The site on this DUF6751 family protein poses a problem of mixed chemistry. Arginines and lysines crowd its strands, with an aspartate among them, while aromatic rings and greasy loop residues lie close by. A binder has to accommodate charged, polar and oily groups on one surface.

Target sequence: MLCICICFLLAGLRGKWGADMLTNADITVYNSFLDPGSRMRVWHRTMIKGVWFYADNKVSLTDGGLVSADAYKVRIPVRADFGGSQYVPPDEYAGADGTWTLKNDDYIVRGIGPDIEKPADLQKESRTAFKVTSWSDNRQGGLKHWRVGGV

Starting minibinder, 91 residues: GYIFELDDENEIAFEAPKGENFKDEFYVQDSKGNILKITYLQKNTKGLEPDKNYHVKVEVESPKGSEKVEIEGELLVKDNFIQVFITVRKL

Predicted starting complex, target first:
Amino acid sequence: MLCICICFLLAGLRGKWGADMLTNADITVYNSFLDPGSRMRVWHRTMIKGVWFYADNKVSLTDGGLVSADAYKVRIPVRADFGGSQYVPPDEYAGADGTWTLKNDDYIVRGIGPDIEKPADLQKESRTAFKVTSWSDNRQGGLKHWRVGGV
Amino acid sequence: GYIFELDDENEIAFEAPKGENFKDEFYVQDSKGNILKITYLQKNTKGLEPDKNYHVKVEVESPKGSEKVEIEGELLVKDNFIQVFITVRKL
Repeated sequence: MLCICICFLLAGLRGKWGADMLTNADITVYNSFLDPGSRMRVWHRTMIKGVWFYADNKVSLTDGGLVSADAYKVRIPVRADFGGSQYVPPDEYAGADGTWTLKNDDYIVRGIGPDIEKPADLQKESRTAFKVTSWSDNRQGGLKHWRVGGV
Repeated sequence: GYIFELDDENEIAFEAPKGENFKDEFYVQDSKGNILKITYLQKNTKGLEPDKNYHVKVEVESPKGSEKVEIEGELLVKDNFIQVFITVRKL
């Protein structure tokens, strides 16, 4: 009877909220912070396994003609593997070990990226990288996630 | 259904069956207490390719005087189901 109840609860939770979010990639998030001791900007990486990474290639008409721009988007499920790292809102983020955040002007790399000292170090990478320009906390509702976008 | 508080940007996410007519409704409350009704209506999804994103229209019914929003819909298609993402952005 206990086993049946546990199985029903697990199946019911998945059924009510649907399947887990679809994923196709891993990413590396690069958060910057001002180190109070050195007063230098430091970059902290967090590897996140199991996200949905995609590019939305749109063509826009401007006064100067047609313009093609790629935009990158990532949906990061709450059930991703954060390697033990904990999300902290950007206004509370101070670069503590084992924390990560989403904020504009940080960077994301598709896959497992290296440690960096500055964003220009990412230009040597063959992996796709983008600068964060927007994000939202969508942990309300059925498919709980963060969405982040950039160029 | 569930009532979301309007923020600068929200994304409502849920699953729908692929290849079936499907309808769902969501409610967003603005800072003035107005309730905006968002309706997702799905038809003709059998031919959509898996592992692709699609943009879709999403209907909104807004009371007079409500805060203005921009709404975008996206579908992520898999073999037997569709994950739907509705972005609601305050203007």

Every structure and binding outcome here was computed, and none was measured. Each design was made from the current lead and compared with it.

## Design 1: N53Q/E74D

N53Q/E74D was expected to raise affinity, and became the current lead. Binder Gln53 kept the hydrogen bond to target Trp52 and the packing on Tyr54, and now packed on Trp52 too. Binder Asp74 kept the salt bridges to target Lys73 and Arg75, gave up a hydrogen bond to Tyr54, and no longer sat near the like-charged Asp56. Better packing or less repulsion may have helped, but the changes came together and the pose shifted.

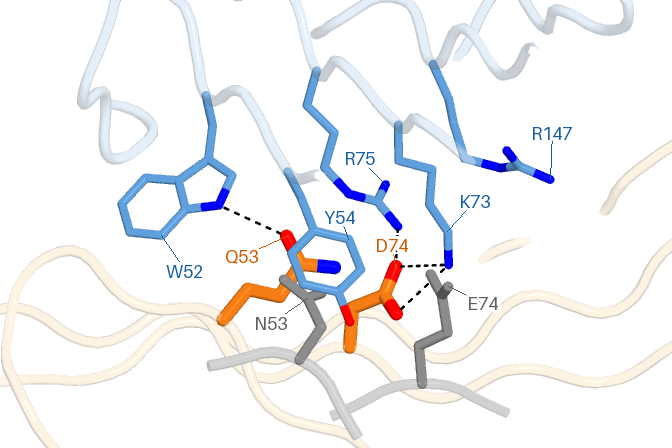
N53Q/E74D near target Trp52, Tyr54, Lys73 and Arg75, with old side chains gray, new ones orange and target residues blue. Throughout, dashed lines are the polar contacts of just the one model drawn; only those that persist from model to model count as bonds in the text.

## Design 2: Q83A

For Q83A, predicted binding was far weaker than the lead's. Binder Gln83 had reached from its strand into a target loop, hydrogen bonding to the backbone of Asp20 and Leu22 and packing on Met21, Leu22 and Leu143. Alanine only grazed Leu143. The site probably needs both glutamine's reach and its amide.

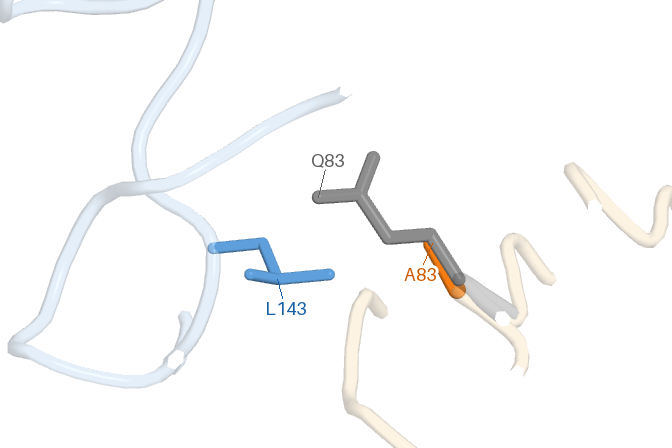
Q83A beside target Leu143, with the old binder laid onto the new pose.

## Design 3: Q53H/E72D

The computed verdict on Q53H/E72D was much worse binding. Binder His53 still lay against target Tyr54 but lost glutamine's hold on Trp52. The shorter Asp72 lost the salt bridge to target Lys73, as did the binder's unchanged Asp74. Either change could have been responsible.

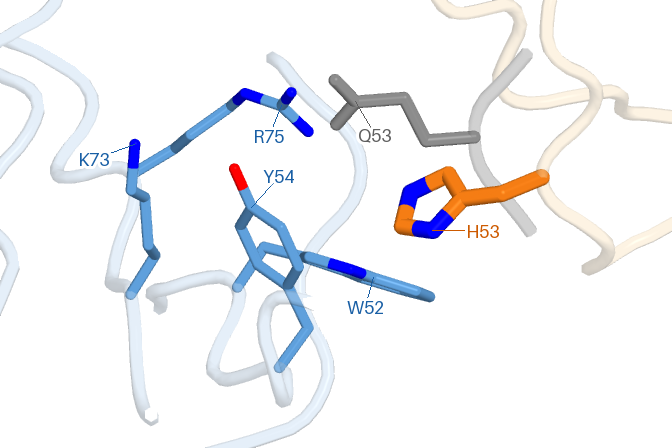
Q53H near target Trp52, Tyr54, Lys73 and Arg75.

## Design 4: N10Q

N10Q gave a binder predicted to grip more firmly, and it took over as lead. Binder Asn10 had made no steady contact, and glutamine merely brushed target Asn138. As the pose shifted, binder Glu11 traded a side-chain hydrogen bond to Asn138 for a backbone one and packed on target His145. Any benefit was probably indirect.

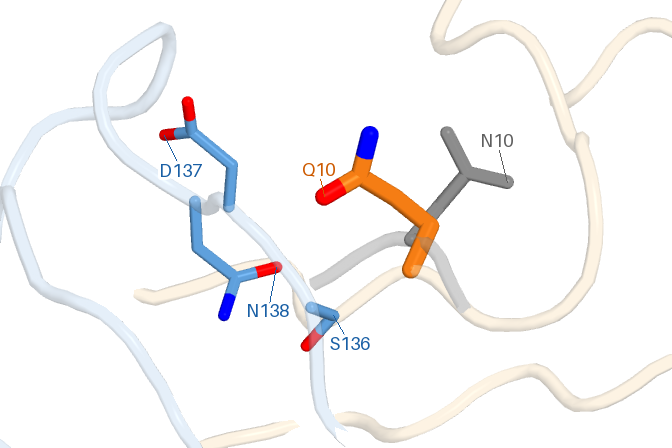
N10Q near target Ser136, Asp137 and Asn138, with the old binder laid onto the new pose.

## Design 5: Q83N/F85L

Predicted affinity fell steeply with Q83N/F85L, and no reliable pose emerged. Binder Phe85 had rested on target Met21, Arg75 and His145, beside Gln83 on the same strand. A shorter amide and a smaller hydrophobe may have left this patch underfilled, though their effects could not be separated.

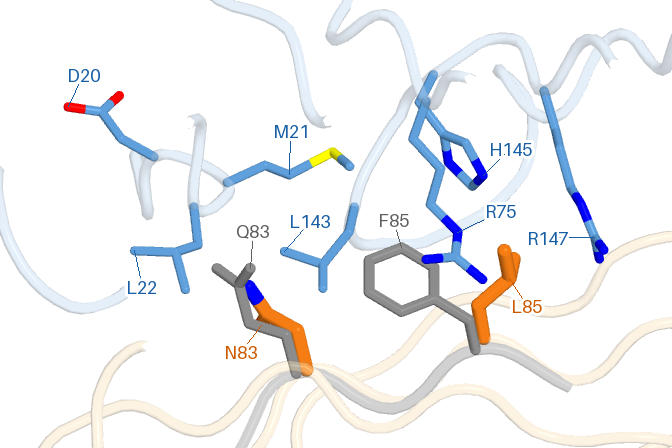
Q83N/F85L laid onto the earlier design's pose, near target Asp20, Met21, Leu22, Arg75 and His145.

## Design 6: E11F/F81Y

With E11F/F81Y, the modelled binder fell far short of the lead. Binder Glu11 had formed salt bridges with target Arg75 and Arg147 and hydrogen bonds with His145 and Asn138. Phenylalanine only packed on Ser136 and Asn138. Binder Tyr81 gained packing on target Leu22. The lost charge was the likelier cause, but this pair could not establish that.

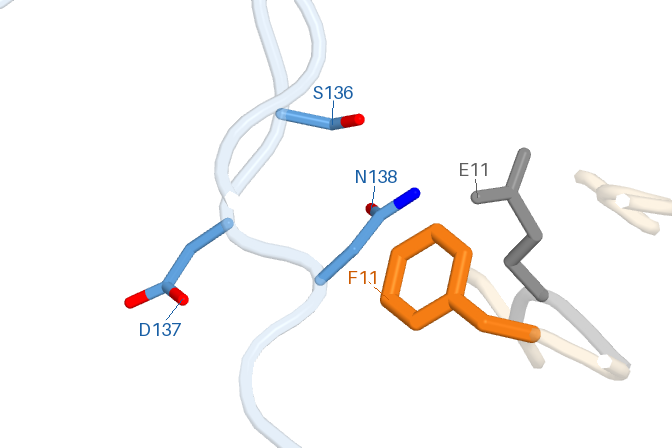
E11F near target Ser136, Asp137 and Asn138, with the old binder laid onto the new pose.

## Design 7: D51E/K78Q

D51E/K78Q was expected to leave affinity about the same, and was not carried forward. Either acid at binder position 51 scarcely reached target Leu22 and Trp52. In a binder loop, Gln78 replaced lysine's hydrogen bond to the target Asp20 backbone with packing on Leu22, perhaps an even trade.

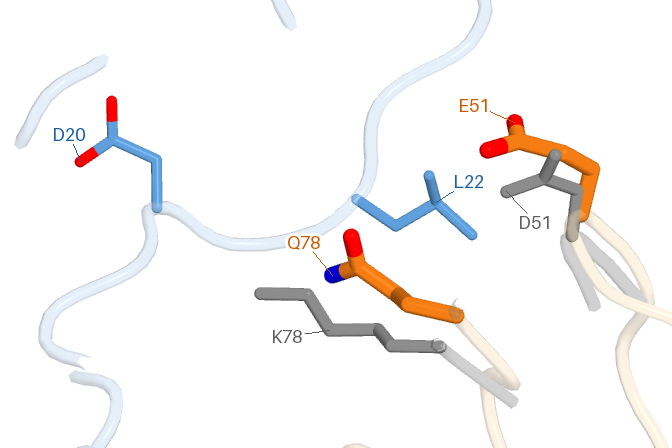
D51E/K78Q near target Asp20 and Leu22.

## Design 8: E11T

For E11T, we would expect weaker binding than the lead's. Binder Thr11 hydrogen bonded to target Asn138 and packed against it, but the links to Arg75, Arg147 and His145 vanished. With no second change involved, this suggested that a short, neutral polar group cannot stand in for the carboxylate.

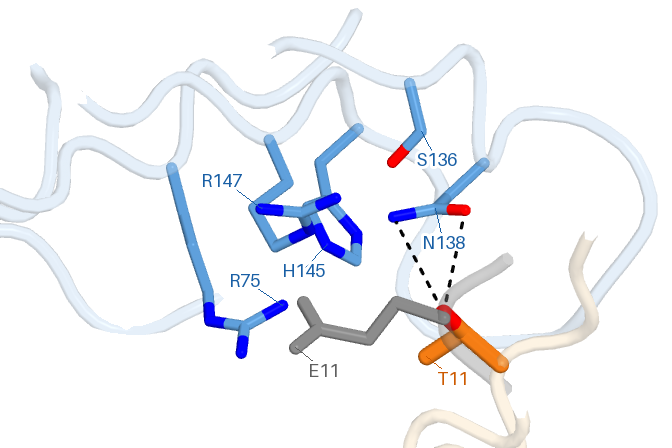
E11T among target Arg75, Asn138, His145 and Arg147.

## Design 9: E11H/Q53F

The prediction for E11H/Q53F was far poorer binding, with no trustworthy pose. The binder gave up both the acid that paired with the target arginines and the amide that hydrogen bonded to target Trp52. Either loss might have mattered.

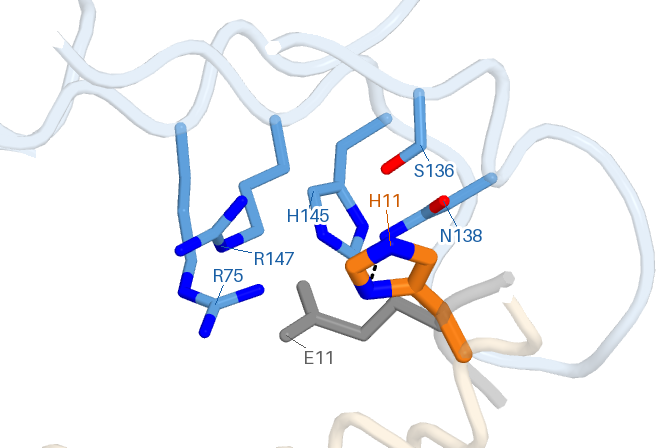
E11H among target Arg75, Asn138, His145 and Arg147.

## Design 10: E15L

E15L yielded a binder modelled to hold the target less firmly. Leucine packed on target Leu143, just as glutamate had, so the greasier side chain found no new partner. Elsewhere, binder Gln83 lost its hydrogen bond to the target Asp20 backbone and Glu11 stopped packing on target His145, which may have contributed.

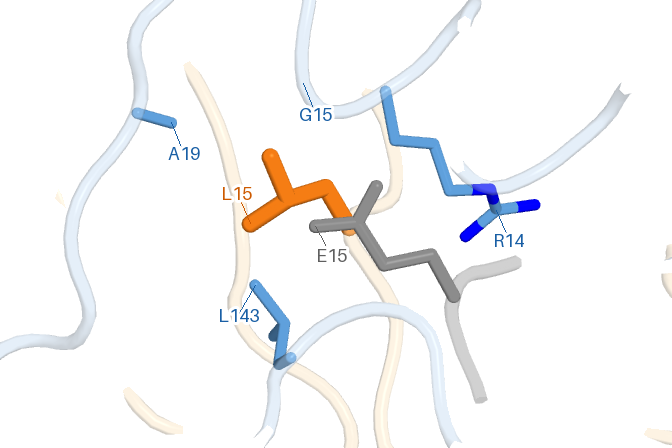
E15L near target Ala19 and Leu143.

## Design 11: E15P/E72R

Computed affinity dropped sharply with E15P/E72R. Binder Arg72 turned a repulsion with target Asp56 into a salt bridge, but brought positive charge close to Lys58 and Lys73. Binder Pro15 still packed on target Leu143, although proline lacks a backbone NH and generally suits strands poorly. Both changes were plausible liabilities.

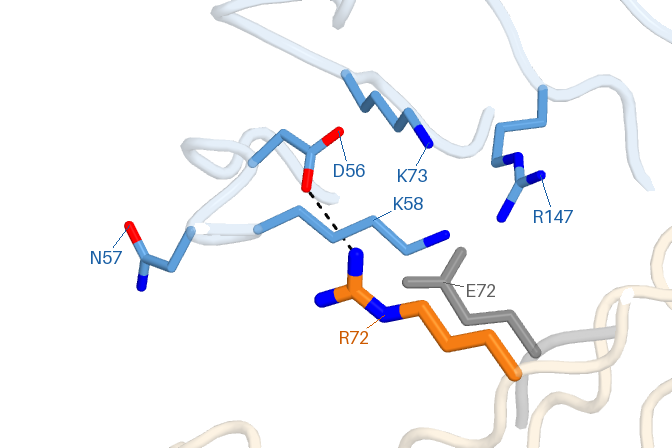
E72R near target Asp56, Lys58 and Lys73.

## Design 12: E11W

With E11W, the binder was predicted to trail the lead badly. Tryptophan packed only on target Asn138, abandoning Arg75, Arg147 and His145, and the pose shifted. The loss exceeded threonine's, suggesting that bulk compounded the missing charge.

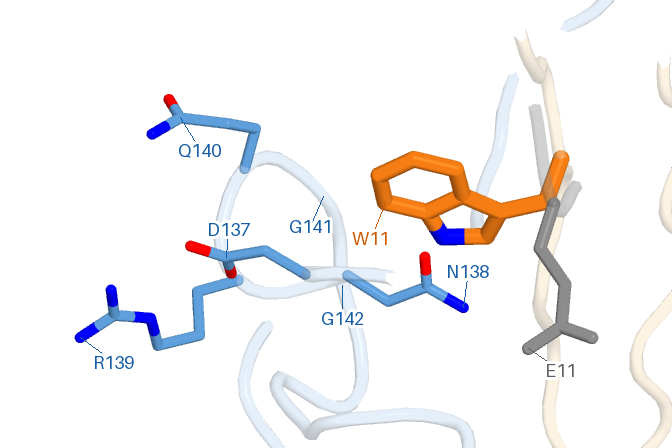
E11W near target Asn138 and the Gln140 to Gly142 loop, with the old binder laid onto the new pose.

## Design 13: F85E

F85E was expected to lower affinity greatly, and gave no dependable pose. Binder Phe85 had covered target Met21, Arg75 and His145. An acid could in principle pair with that arginine, but the spot apparently needed a broad nonpolar face, and burying a carboxylate is costly.

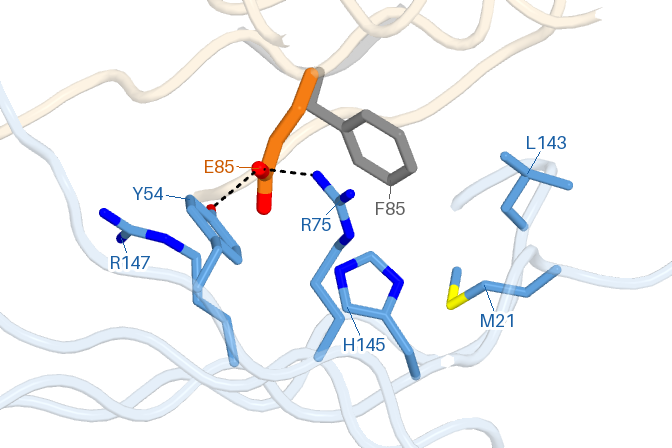
F85E among target Met21, Arg75, Leu143 and His145.

## Design 14: E15K

For E15K, modelled binding was weaker than the lead's. Binder Lys15 kept the packing on target Leu143, so the contacts did not explain the decline. Since leucine also fared worse, glutamate's charge may suit this arginine-rich surface even without a salt bridge.

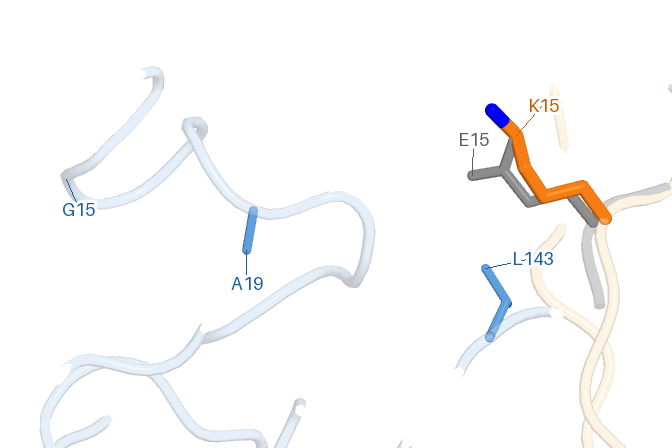
E15K near target Ala19 and Leu143.

## Design 15: A13G

The computed verdict on A13G was improved binding, making it the new lead. Binder Ala13 had packed on target Leu143, whereas glycine formed backbone-to-backbone hydrogen bonds with Gly142 and Leu143. Removing the methyl group may have let the binder strand settle against this loop. In the shifted pose, binder Glu72 also gained a salt bridge to target Lys58.

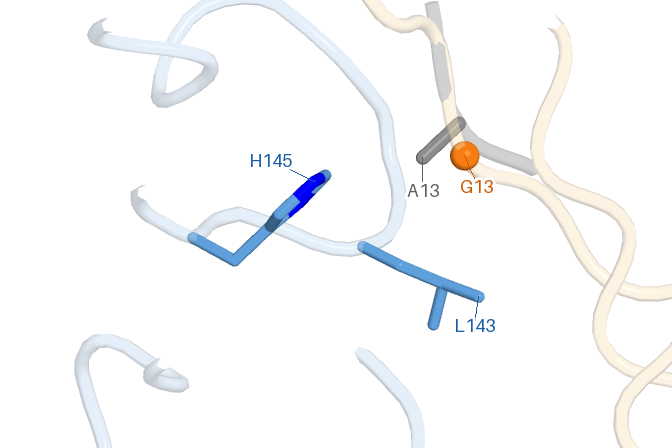
A13G near target Leu143 and His145.

## Design 16: L75I

L75I gave a binder predicted to grip about as firmly as the lead, and was not kept. Neither side chain at this binder strand position made steady contact with the target, which probably explains the tolerance.

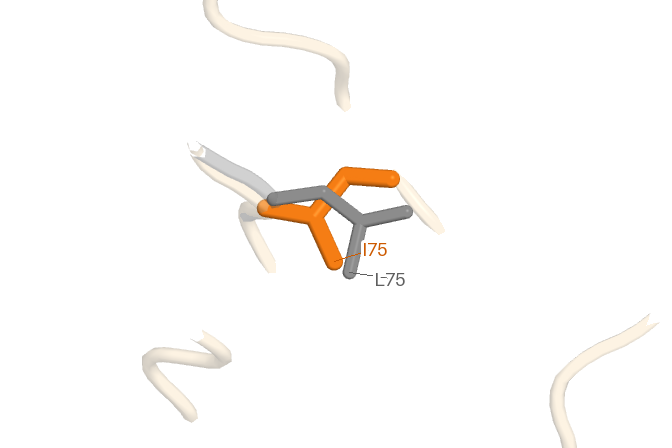
L75I, with no target residue close enough to be drawn.

## Design 17: L76F

Predicted affinity declined heavily with L76F. Binder Phe76 packed on target Leu22 and Trp52, as leucine had. However, the pose shifted, and binder Gln53, Gln83 and Thr87 lost their packing on target Trp52, Met21 and Arg147, respectively. The larger ring may have wedged the surfaces apart.

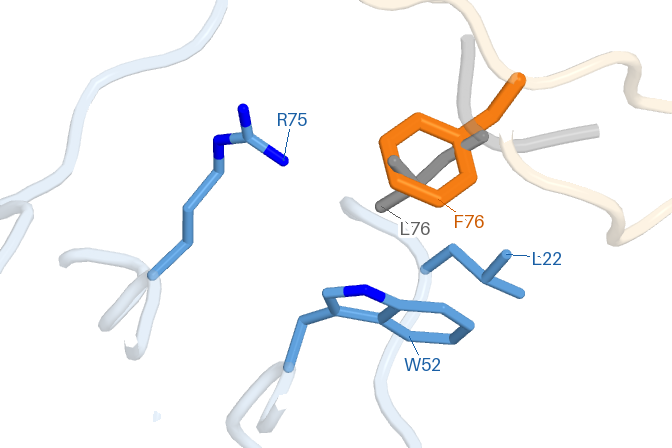
L76F near target Leu22, Trp52 and Arg75.

## What the target wants

The best design was Design 15, carrying N10Q/A13G/N53Q/E74D. It had a confidently modelled interface and was predicted to bind far better than the starting minibinder.

Final sequence: GYIFELDDEQEIGFEAPKGENFKDEFYVQDSKGNILKITYLQKNTKGLEPDKQYHVKVEVESPKGSEKVEIEGDLLVKDNFIQVFITVRKL

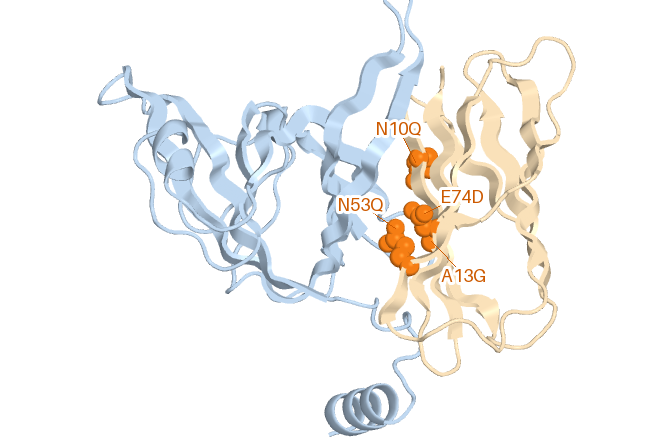
The final complex, with the target pale blue, the binder pale orange and side chains that differ from the start as orange spheres.

The predictions favor a binder with glutamate at 11 to engage target Arg75, Arg147 and His145, and glutamine at 83 to reach the target backbone at Asp20 and Leu22. They favor phenylalanine at binder position 85 over target Met21, leucine at 76 against target Leu22 and Trp52, and glycine at 13 for backbone pairing with target Gly142 and Leu143.

Glutamate at binder position 15 and glutamine at 10 were also preferred, for less evident reasons. Gln53 on the target's aromatic rings, and Glu72 and Asp74 facing its basic residues, have support only from paired changes.

The models argue against removing the binder's acid at 11 or 15, shortening Gln83, putting an acid at 85 or enlarging Leu76 to an aromatic ring. On this target, they favor well-placed charges and side chains sized to fit over added bulk.